# Side-chain substitutions at the interface of a nanobody and a peptidoglycan-binding protein

The nanobody covered a largely helical surface of a peptidoglycan-binding protein from Nonomuraea turkmeniaca, where aliphatic and aromatic side chains lay among charged groups and exposed backbone. All structures and binding effects described here were computed and would have to be confirmed by experiment.

Target sequence: MPVLEVGDDCYDVKTLRANLFARGGLNEKVYGGAVGLRSWLESTKYDAALREDVMAFQRRMNLADDGVVGAKTWPALLRVP

Starting nanobody: QVQLVESGGGLVQPGGSLRLSCVDSRSISSPLTMNWYRQAPGKERELVAALNSGGGTDYADSVKGRFTISRDNAKNTVYLQMRDLKPEDTAVYYCNLILGAFVPDEPWGQGTQVTVSS

In silico complex, binder last:
Amino acid sequence: MPVLEVGDDCYDVKTLRANLFARGGLNEKVYGGAVGLRSWLESTKYDAALREDVMAFQRRMNLADDGVVGAKTWPALLRVP
Amino acid sequence: QVQLVESGGGLVQPGGSLRLSCVDSRSISSPLTMNWYRQAPGKERELVAALNSGGGTDYADSVKGRFTISRDNAKNTVYLQMRDLKPEDTAVYYCNLILGAFVPDEPWGQGTQVTVSS
């Protein structure tokens, strides 16, 4: 899996977003409903808002909250609860 | 710390218009989702409108076509434009920001009263 951080613009950012949605409990309301979720999931940009959400996830998983999705964060995202 | 300030409410006649504003005192906000809720006396708080960071919106059926949620990024302000107001729109209106799926919920503000009466 690639290393992702703020400023990246690539297809793997969509994979990150999809996994964050799943780890957050598939809750469409967080994204403003089904239409809002769809547009959010289609973004390839690792923007500042995404970084803050990744950092919060990292803290929840007792990882370094550096906003960098690498070798420790990817397994936490992909792990079944 | 985090403080949302709602304004723009008031007394208006049926058929009238109001624009509500919500200002985030942090001025740093890149929220995941911006919401307007309302609560009428004796009722549960209900979602009225939502706007996500990607521009997607959703509305309660009772307000579709009459209310529009929008954002002015330069002013860090979220708006609710209300048109064709009806007595059943009378409520305290609250804005709410969701900063991220894993970020703790923000506390509610005081809200702004909208009263639609002849």
């Amino acid at each position: 899996m690639p290393v992702l951080e703020v400023g990246d613009d690539c297809y793997d950012v969509k994979t990150l977003r999809a996994n964050l949605f799943a780890r957050g409990g598939l809750n469409e309301k967080v994204y403003g409903g089904a239409v809002g979720l769809r547009s959010w999931l289609e973004s390839t940009k690792y923007d500042a808002a995404l970084r803050e959400d990744v950092m919060a996830f990292q803290r929840r998983m007792n990882l370094a909250d550096d906003g960098v999705v690498g070798a420790k964060t990817w397994p936490a995202l992909l792990r079944v609860p | 710390q985090v403080q949302l300030v709602e304004s723009g409410g008031g007394l208006v006649q049926p058929g009238g218009s109001l624009r509500l504003s919500c200002v985030d005192s942090r001025s740093i906000s890149s929220p995941l989702t911006m919401n307007w809720y309302r609560q009428a006396p004796g009722k549960e708080r209900e979602l009225v409108a939502a706007l996500n960071s990607g521009g997607g919106t959703d509305y309660a059926d009772s307000v579709k076509g009459r209310f529009t949620i929008s954002r002015d990024n330069a002013k860090n302000t979220v708006y609710l434009q209300m048109r064709d107001l009806k007595p059943e729109d009378t409520a305290v209106y609250y804005c709410n920001l969701i900063l991220g799926a894993f970020v703790p919920d923000e506390p509610w503000g005081q809200g702004t009263q909208v009263t639609v009466s002849s």

Numbering is sequential along each chain and follows no antibody scheme. Initially, the binder's CDR1 loop met target V30, Y31, W40 and A49, while CDR2 lay against target Y31, G32 and G36. CDR3 reached target V30, D53 and a patch formed by L20, R23, G24, A56, F57 and R60. Each trial modified the best design so far, called the parent.

## Trial 1: L32F

Binder L32, in CDR1, rested against target V30, Y31 and W40. With phenylalanine there, the design was expected to be a stronger binder and became the parent. The ring kept those contacts and added target A49 and D53, probably filling space that leucine left open. Binder T33 also gained a hydrogen bond to the target's G32 backbone.

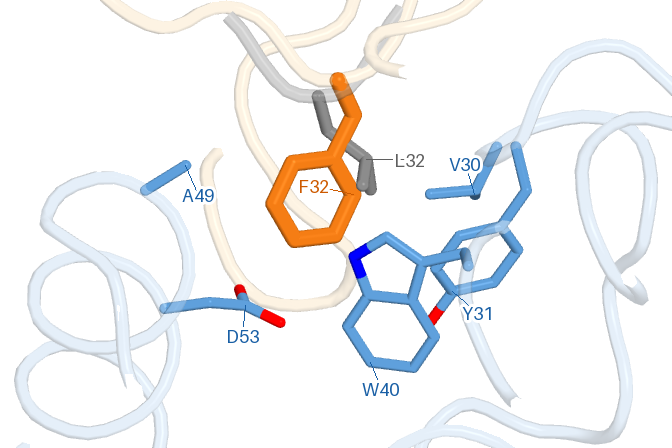
L32F beside target V30, Y31, W40, A49 and D53, with the old side chain gray, the new one orange and target residues blue. Throughout, dashed lines are the polar contacts of just the one model drawn; the description keeps to bonds found in a majority of the models.

## Trial 2: T33I

Isoleucine replaced binder T33, which hydrogen-bonded to the backbone of target V30 and G32. A far weaker binder was predicted, and the parent was kept. The variant could not be placed reliably on the target. Isoleucine's bulkier, β-branched shape may have fitted poorly here, offering nothing in exchange for the lost hydroxyl.

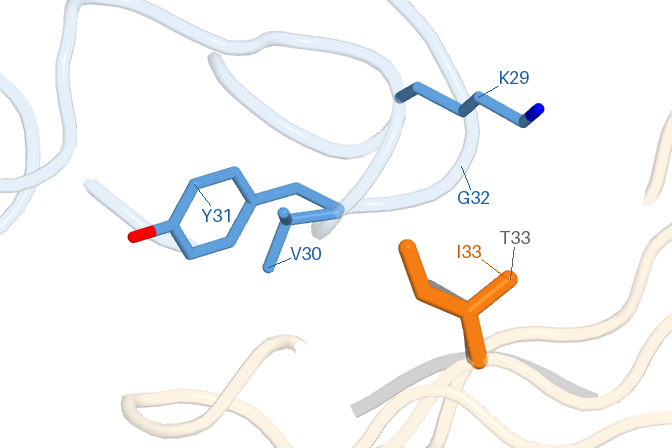
T33I with target K29, V30, Y31 and G32.

## Trial 3: S53Y + F102K

Binder S53, in CDR2, had no steady contact, whereas F102, in CDR3, lay against target L20, R23, G24, A56, F57 and R60, its backbone bonded to target D53. Changing them to tyrosine and lysine was expected to give a much weaker binder, and both were discarded. No dependable pose emerged. Lysine would plausibly suit a nonpolar patch flanked by arginines poorly, although S53Y may have contributed.

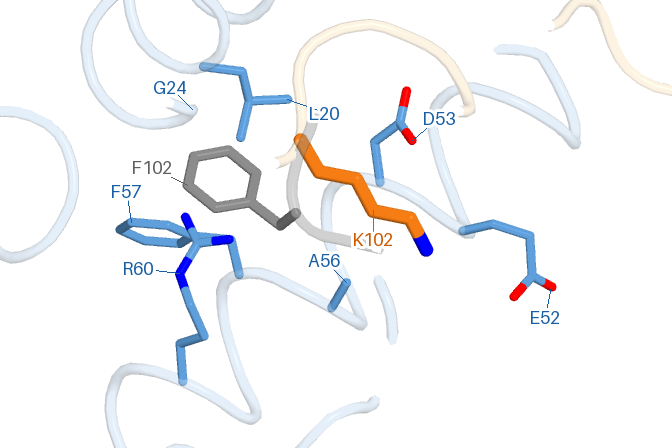
F102K with target L20, G24, D53, A56, F57 and R60.

## Trial 4: G54V + V103T

In CDR2, binder G54 only grazed target S39, and in CDR3, V103 brushed target D53 and A56. The variant with valine and threonine at these respective positions was expected to be a stronger binder and was carried forward. V54 lay against target S39, W40 and S43, while T103 stayed peripheral. Binder A50 regained contact with target G32, and binder N52 exchanged packing on target G36 for hydrogen bonds to the Y31 and G36 backbone. The surface buried by valine was a likely benefit, but neither substitution was tested alone.

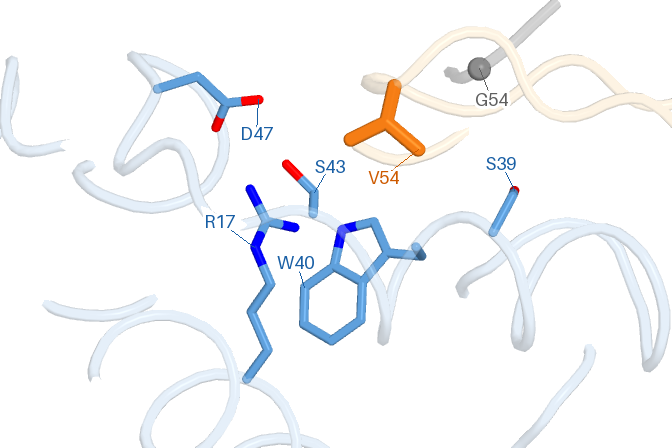
G54V with target R17, S39, W40, S43 and D47.

## Trial 5: F102E

Glutamate replaced binder F102, whose ring spanned the target patch around L20 and F57. The prediction was for a far weaker binder, so the parent stood. E102 formed a salt bridge with target R60 but lost the packing and the backbone bond to target D53, and binder F32 lost contact with target W40. One charge pair apparently could not replace a buried ring.

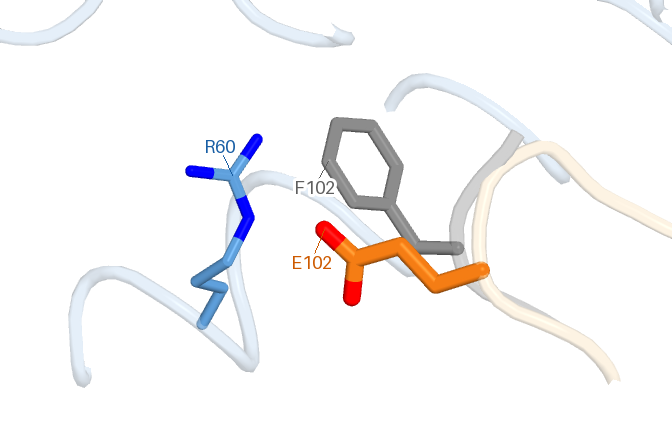
F102E with target R60.

## Trial 6: D58N

Binder D58, in CDR2, touched target V35 and was changed to its neutral amide counterpart. Expected to be a stronger binder, this design became the parent. N58 hydrogen-bonded to the backbone of target G32, while binder A50 lost its contact with that residue. Asparagine can donate a hydrogen bond to a carbonyl, as aspartate cannot, which may explain the gain.

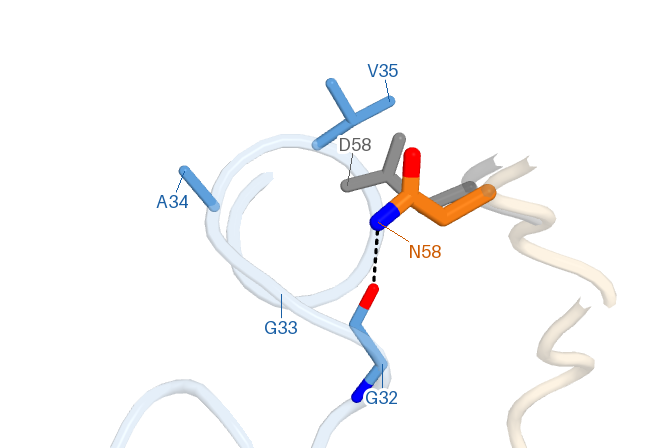
D58N with target G32, G33, A34 and V35.

## Trial 7: N58I + G100P + F102L

These substitutions altered binder N58, bonded to target G32; G100, in glancing contact with target V30 and D53; and F102, seated against target L20 and F57. Together they were expected to make a much weaker binder, and none was kept. The binding pose was uncertain. Proline may have distorted CDR3, or leucine underfilled the ring's site, but these effects could not be separated from the loss of the amide.

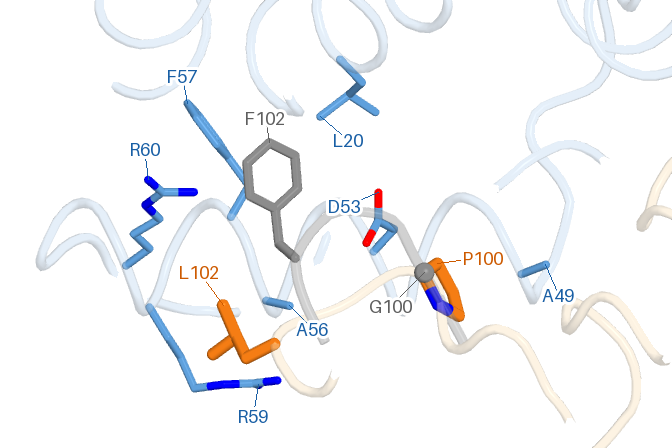
F102L and G100P with target L20, A49, D53, A56, F57 and R60.

## Trial 8: F102D

Aspartate took the place of binder F102 on the patch bordered by target R23 and R60. This variant was expected to be a far weaker binder and was dropped. It had no reliable pose. Although its charge complemented the arginines, a short carboxylate probably could not cover the nonpolar surface between them.

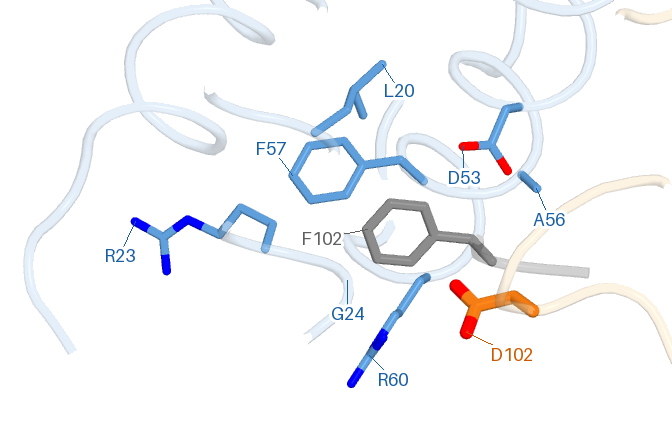
F102D with target L20, R23, G24, D53, A56, F57 and R60.

## Trial 9: G100I + A101S

Binder G100 skimmed target V30 and D53, and the backbone of binder A101 hydrogen-bonded to that aspartate. With isoleucine and serine in their places, a much weaker binder was predicted, leaving the parent unchanged. The complex could not be modelled with confidence. Glycine may have allowed a turn or close approach that positioned binder F102, though serine could also have interfered.

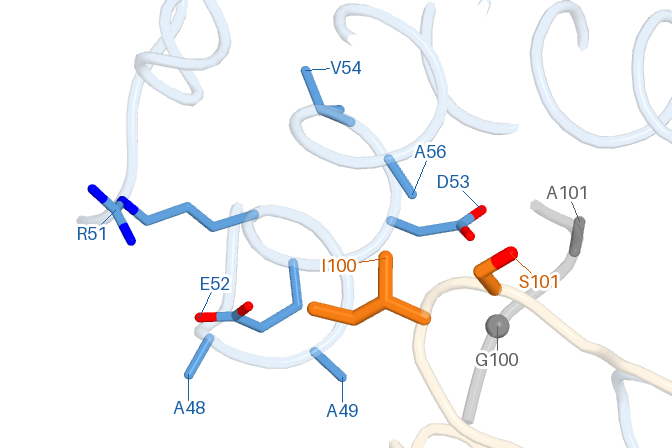
G100I and A101S with target A48, A49, E52, D53 and A56.

## Trial 10: N52S + S53G + F102W

Binder N52 hydrogen-bonded to target S39 and the Y31 and G36 backbone, binder S53 lightly touched target W40, D47 and A49, and F102 occupied its usual patch. Shortening the first two and enlarging the third was expected to yield a far weaker binder, which was set aside. No convincing pose was found. Lost CDR2 hydrogen bonds and an oversized indole were both plausible causes.

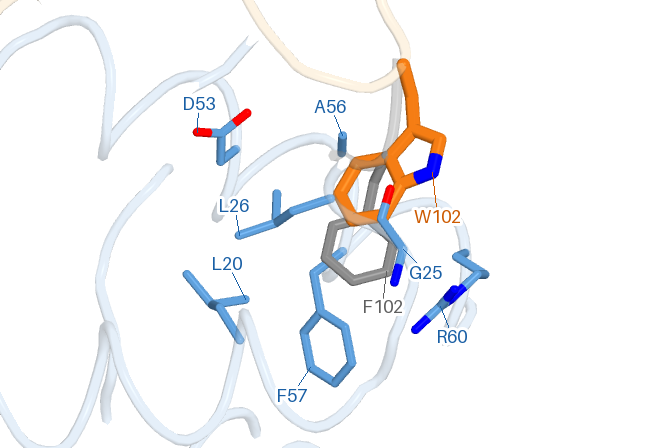
F102W with target L20, G25, L26, D53, A56, F57 and R60.

## Trial 11: I28N + F32Y + G56Y

Binder I28 had no steady contact, F32 lay among target V30, Y31, W40, A49, L50 and D53, and binder G56 scarcely reached target S39. With an asparagine and two tyrosines, the design was expected to be a stronger binder and became the parent. Y32 kept the ring contacts and added a hydrogen bond to target D53, Y56 covered target V35 and G36, and N28 remained unengaged. Binder V54 lost contact with target S43, and binder N58 lost its bond to target G32. The tyrosines probably outweighed these losses, though their separate contributions were unknown.

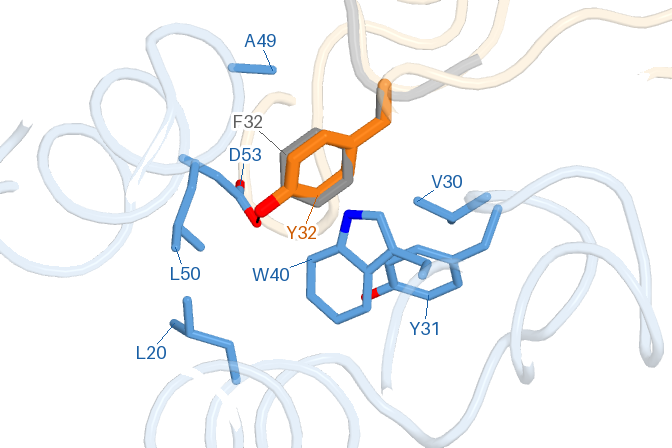
F32Y with target L20, V30, Y31, W40, A49, L50 and D53.

## Trial 12: T33L + I98R

Leucine replaced binder T33, bonded to the backbone of target V30 and G32, and arginine replaced binder I98, which leaned on target K29 and V30. The variant was expected to bind about as well as the parent, which was retained. L33 packed against target V30, Y31 and G32, and R98 still touched target V30. Packing may have compensated for the hydrogen bonds, so threonine appeared dispensable in this setting. The contrast with T33I could reflect leucine's different branching, the newer parent or R98.

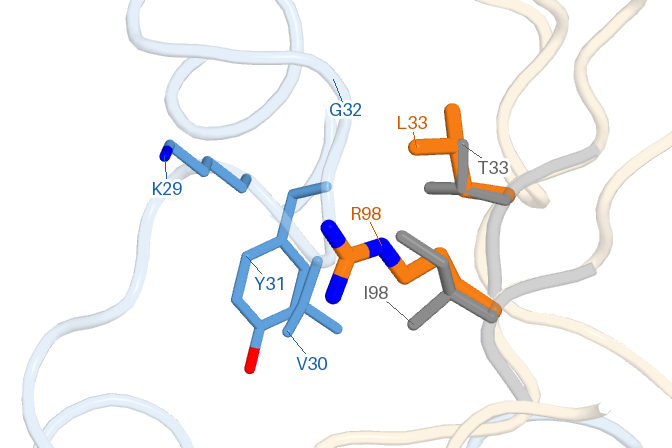
T33L and I98R with target K29, V30, Y31 and G32.

## Trial 13: S30N

Binder S30, in CDR1, sat against target A48 and A49. Asparagine was predicted to make neither a stronger nor a weaker binder and was not adopted. It touched the same two alanines, suggesting that its amide found no additional partner.

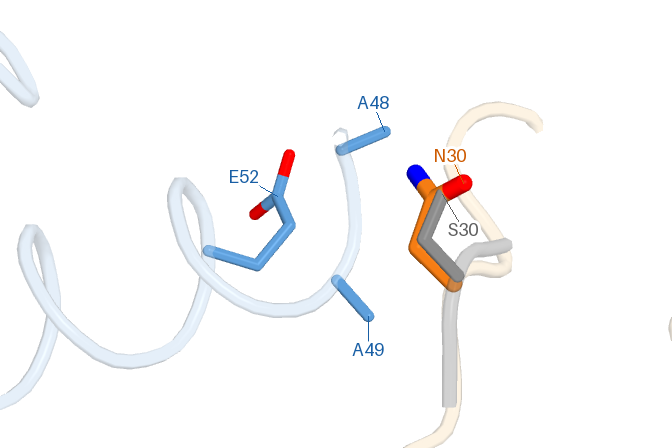
S30N with target A48, A49 and E52.

## Trial 14: Y32H + Y56N

Binder Y32 combined ring packing with a hydrogen bond to target D53, while binder Y56 covered target V35 and G36. Histidine and asparagine were expected to give a weaker binder, so the tyrosines stayed. H32 lost that bond and the contact with target L50. N56 kept both neighbours and added target S39, and binder F102 gained packing against target D53. The losses at position 32 offered the likelier explanation, although the substitutions were not separated.

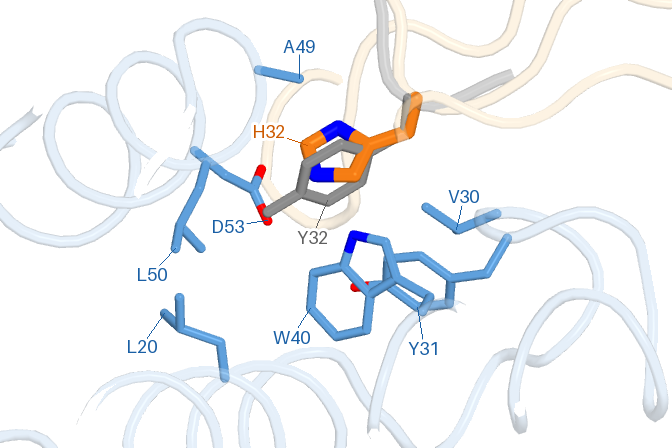
Y32H with target L20, V30, Y31, W40, A49, L50 and D53.

## Trial 15: P31I

Binder P31, in CDR1, made only marginal contact with target A49. A weaker binder was expected with isoleucine, and proline was kept. I31 was equally marginal, so contacts did not explain the result. Proline may have helped shape the loop carrying binder Y32.

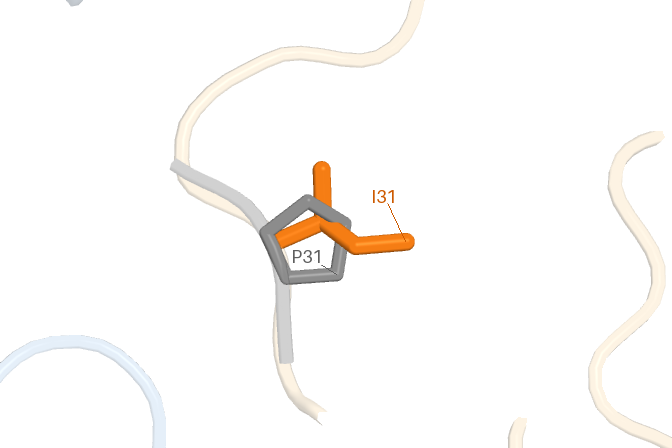
P31I, with no target residue close enough to be drawn.

## Trial 16: Y32F + G100A

This pair removed the hydroxyl from binder Y32, which bonded to target D53, and added a methyl group to binder G100, which grazed target V30 and D53. The result was expected to be a far weaker binder and was rejected. The nanobody adopted a different pose, with F32 just reaching target G24 and G25 and A100 making no steady contact. Because earlier parents had accommodated F32, suspicion fell mainly on G100A.

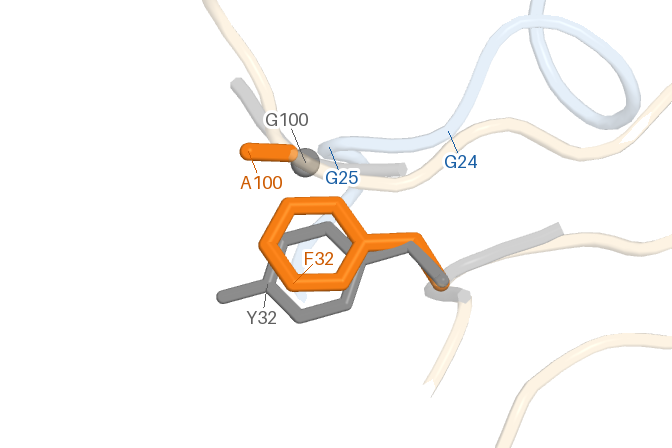
Y32F and G100A with target G24 and G25.

## The design carrying I28N + L32Y + G54V + G56Y + D58N + V103T

The best design came from trial 11 and included the substitutions from trials 1, 4 and 6, with position 32 changed further to tyrosine. It was expected to be a far stronger binder than the starting nanobody, and its interface was modelled with confidence.

Final sequence: QVQLVESGGGLVQPGGSLRLSCVDSRSNSSPYTMNWYRQAPGKERELVAALNSVGYTNYADSVKGRFTISRDNAKNTVYLQMRDLKPEDTAVYYCNLILGAFTPDEPWGQGTQVTVSS

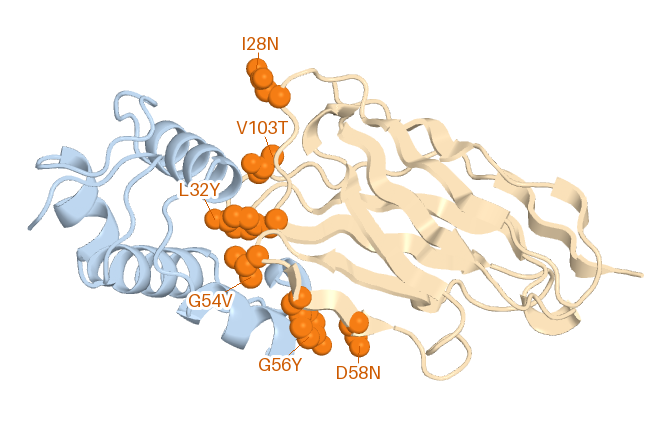
The final complex, with the target pale blue, the binder pale orange and side chains that differ from the start as orange spheres.

The predictions favored an interface built on two aromatic binder residues: phenylalanine at 102, against the target patch around L20 and F57, and tyrosine at 32, packed near target Y31 and W40. Target D53 linked these sites, hydrogen-bonding to binder Y32 and to the backbone of binder A101 and F102. In CDR2, favored designs kept N52 for hydrogen bonds to the target backbone, preferred asparagine to aspartate at 58, and used valine at 54 and tyrosine at 56 to cover target V35, G36, S39 and W40. Binder position 30 tolerated asparagine, and positions 33 and 98 accepted leucine and arginine together, without predicted gain.

The predictions argued against acidic residues at binder position 102 and isoleucine at 31 or 33. Every other replacement of F102, and every replacement of G100, also occurred in a design expected to bind far more weakly. Those substitutions always came with others, so the case for keeping the glycine beside the phenylalanine's loop position was consistent but indirect.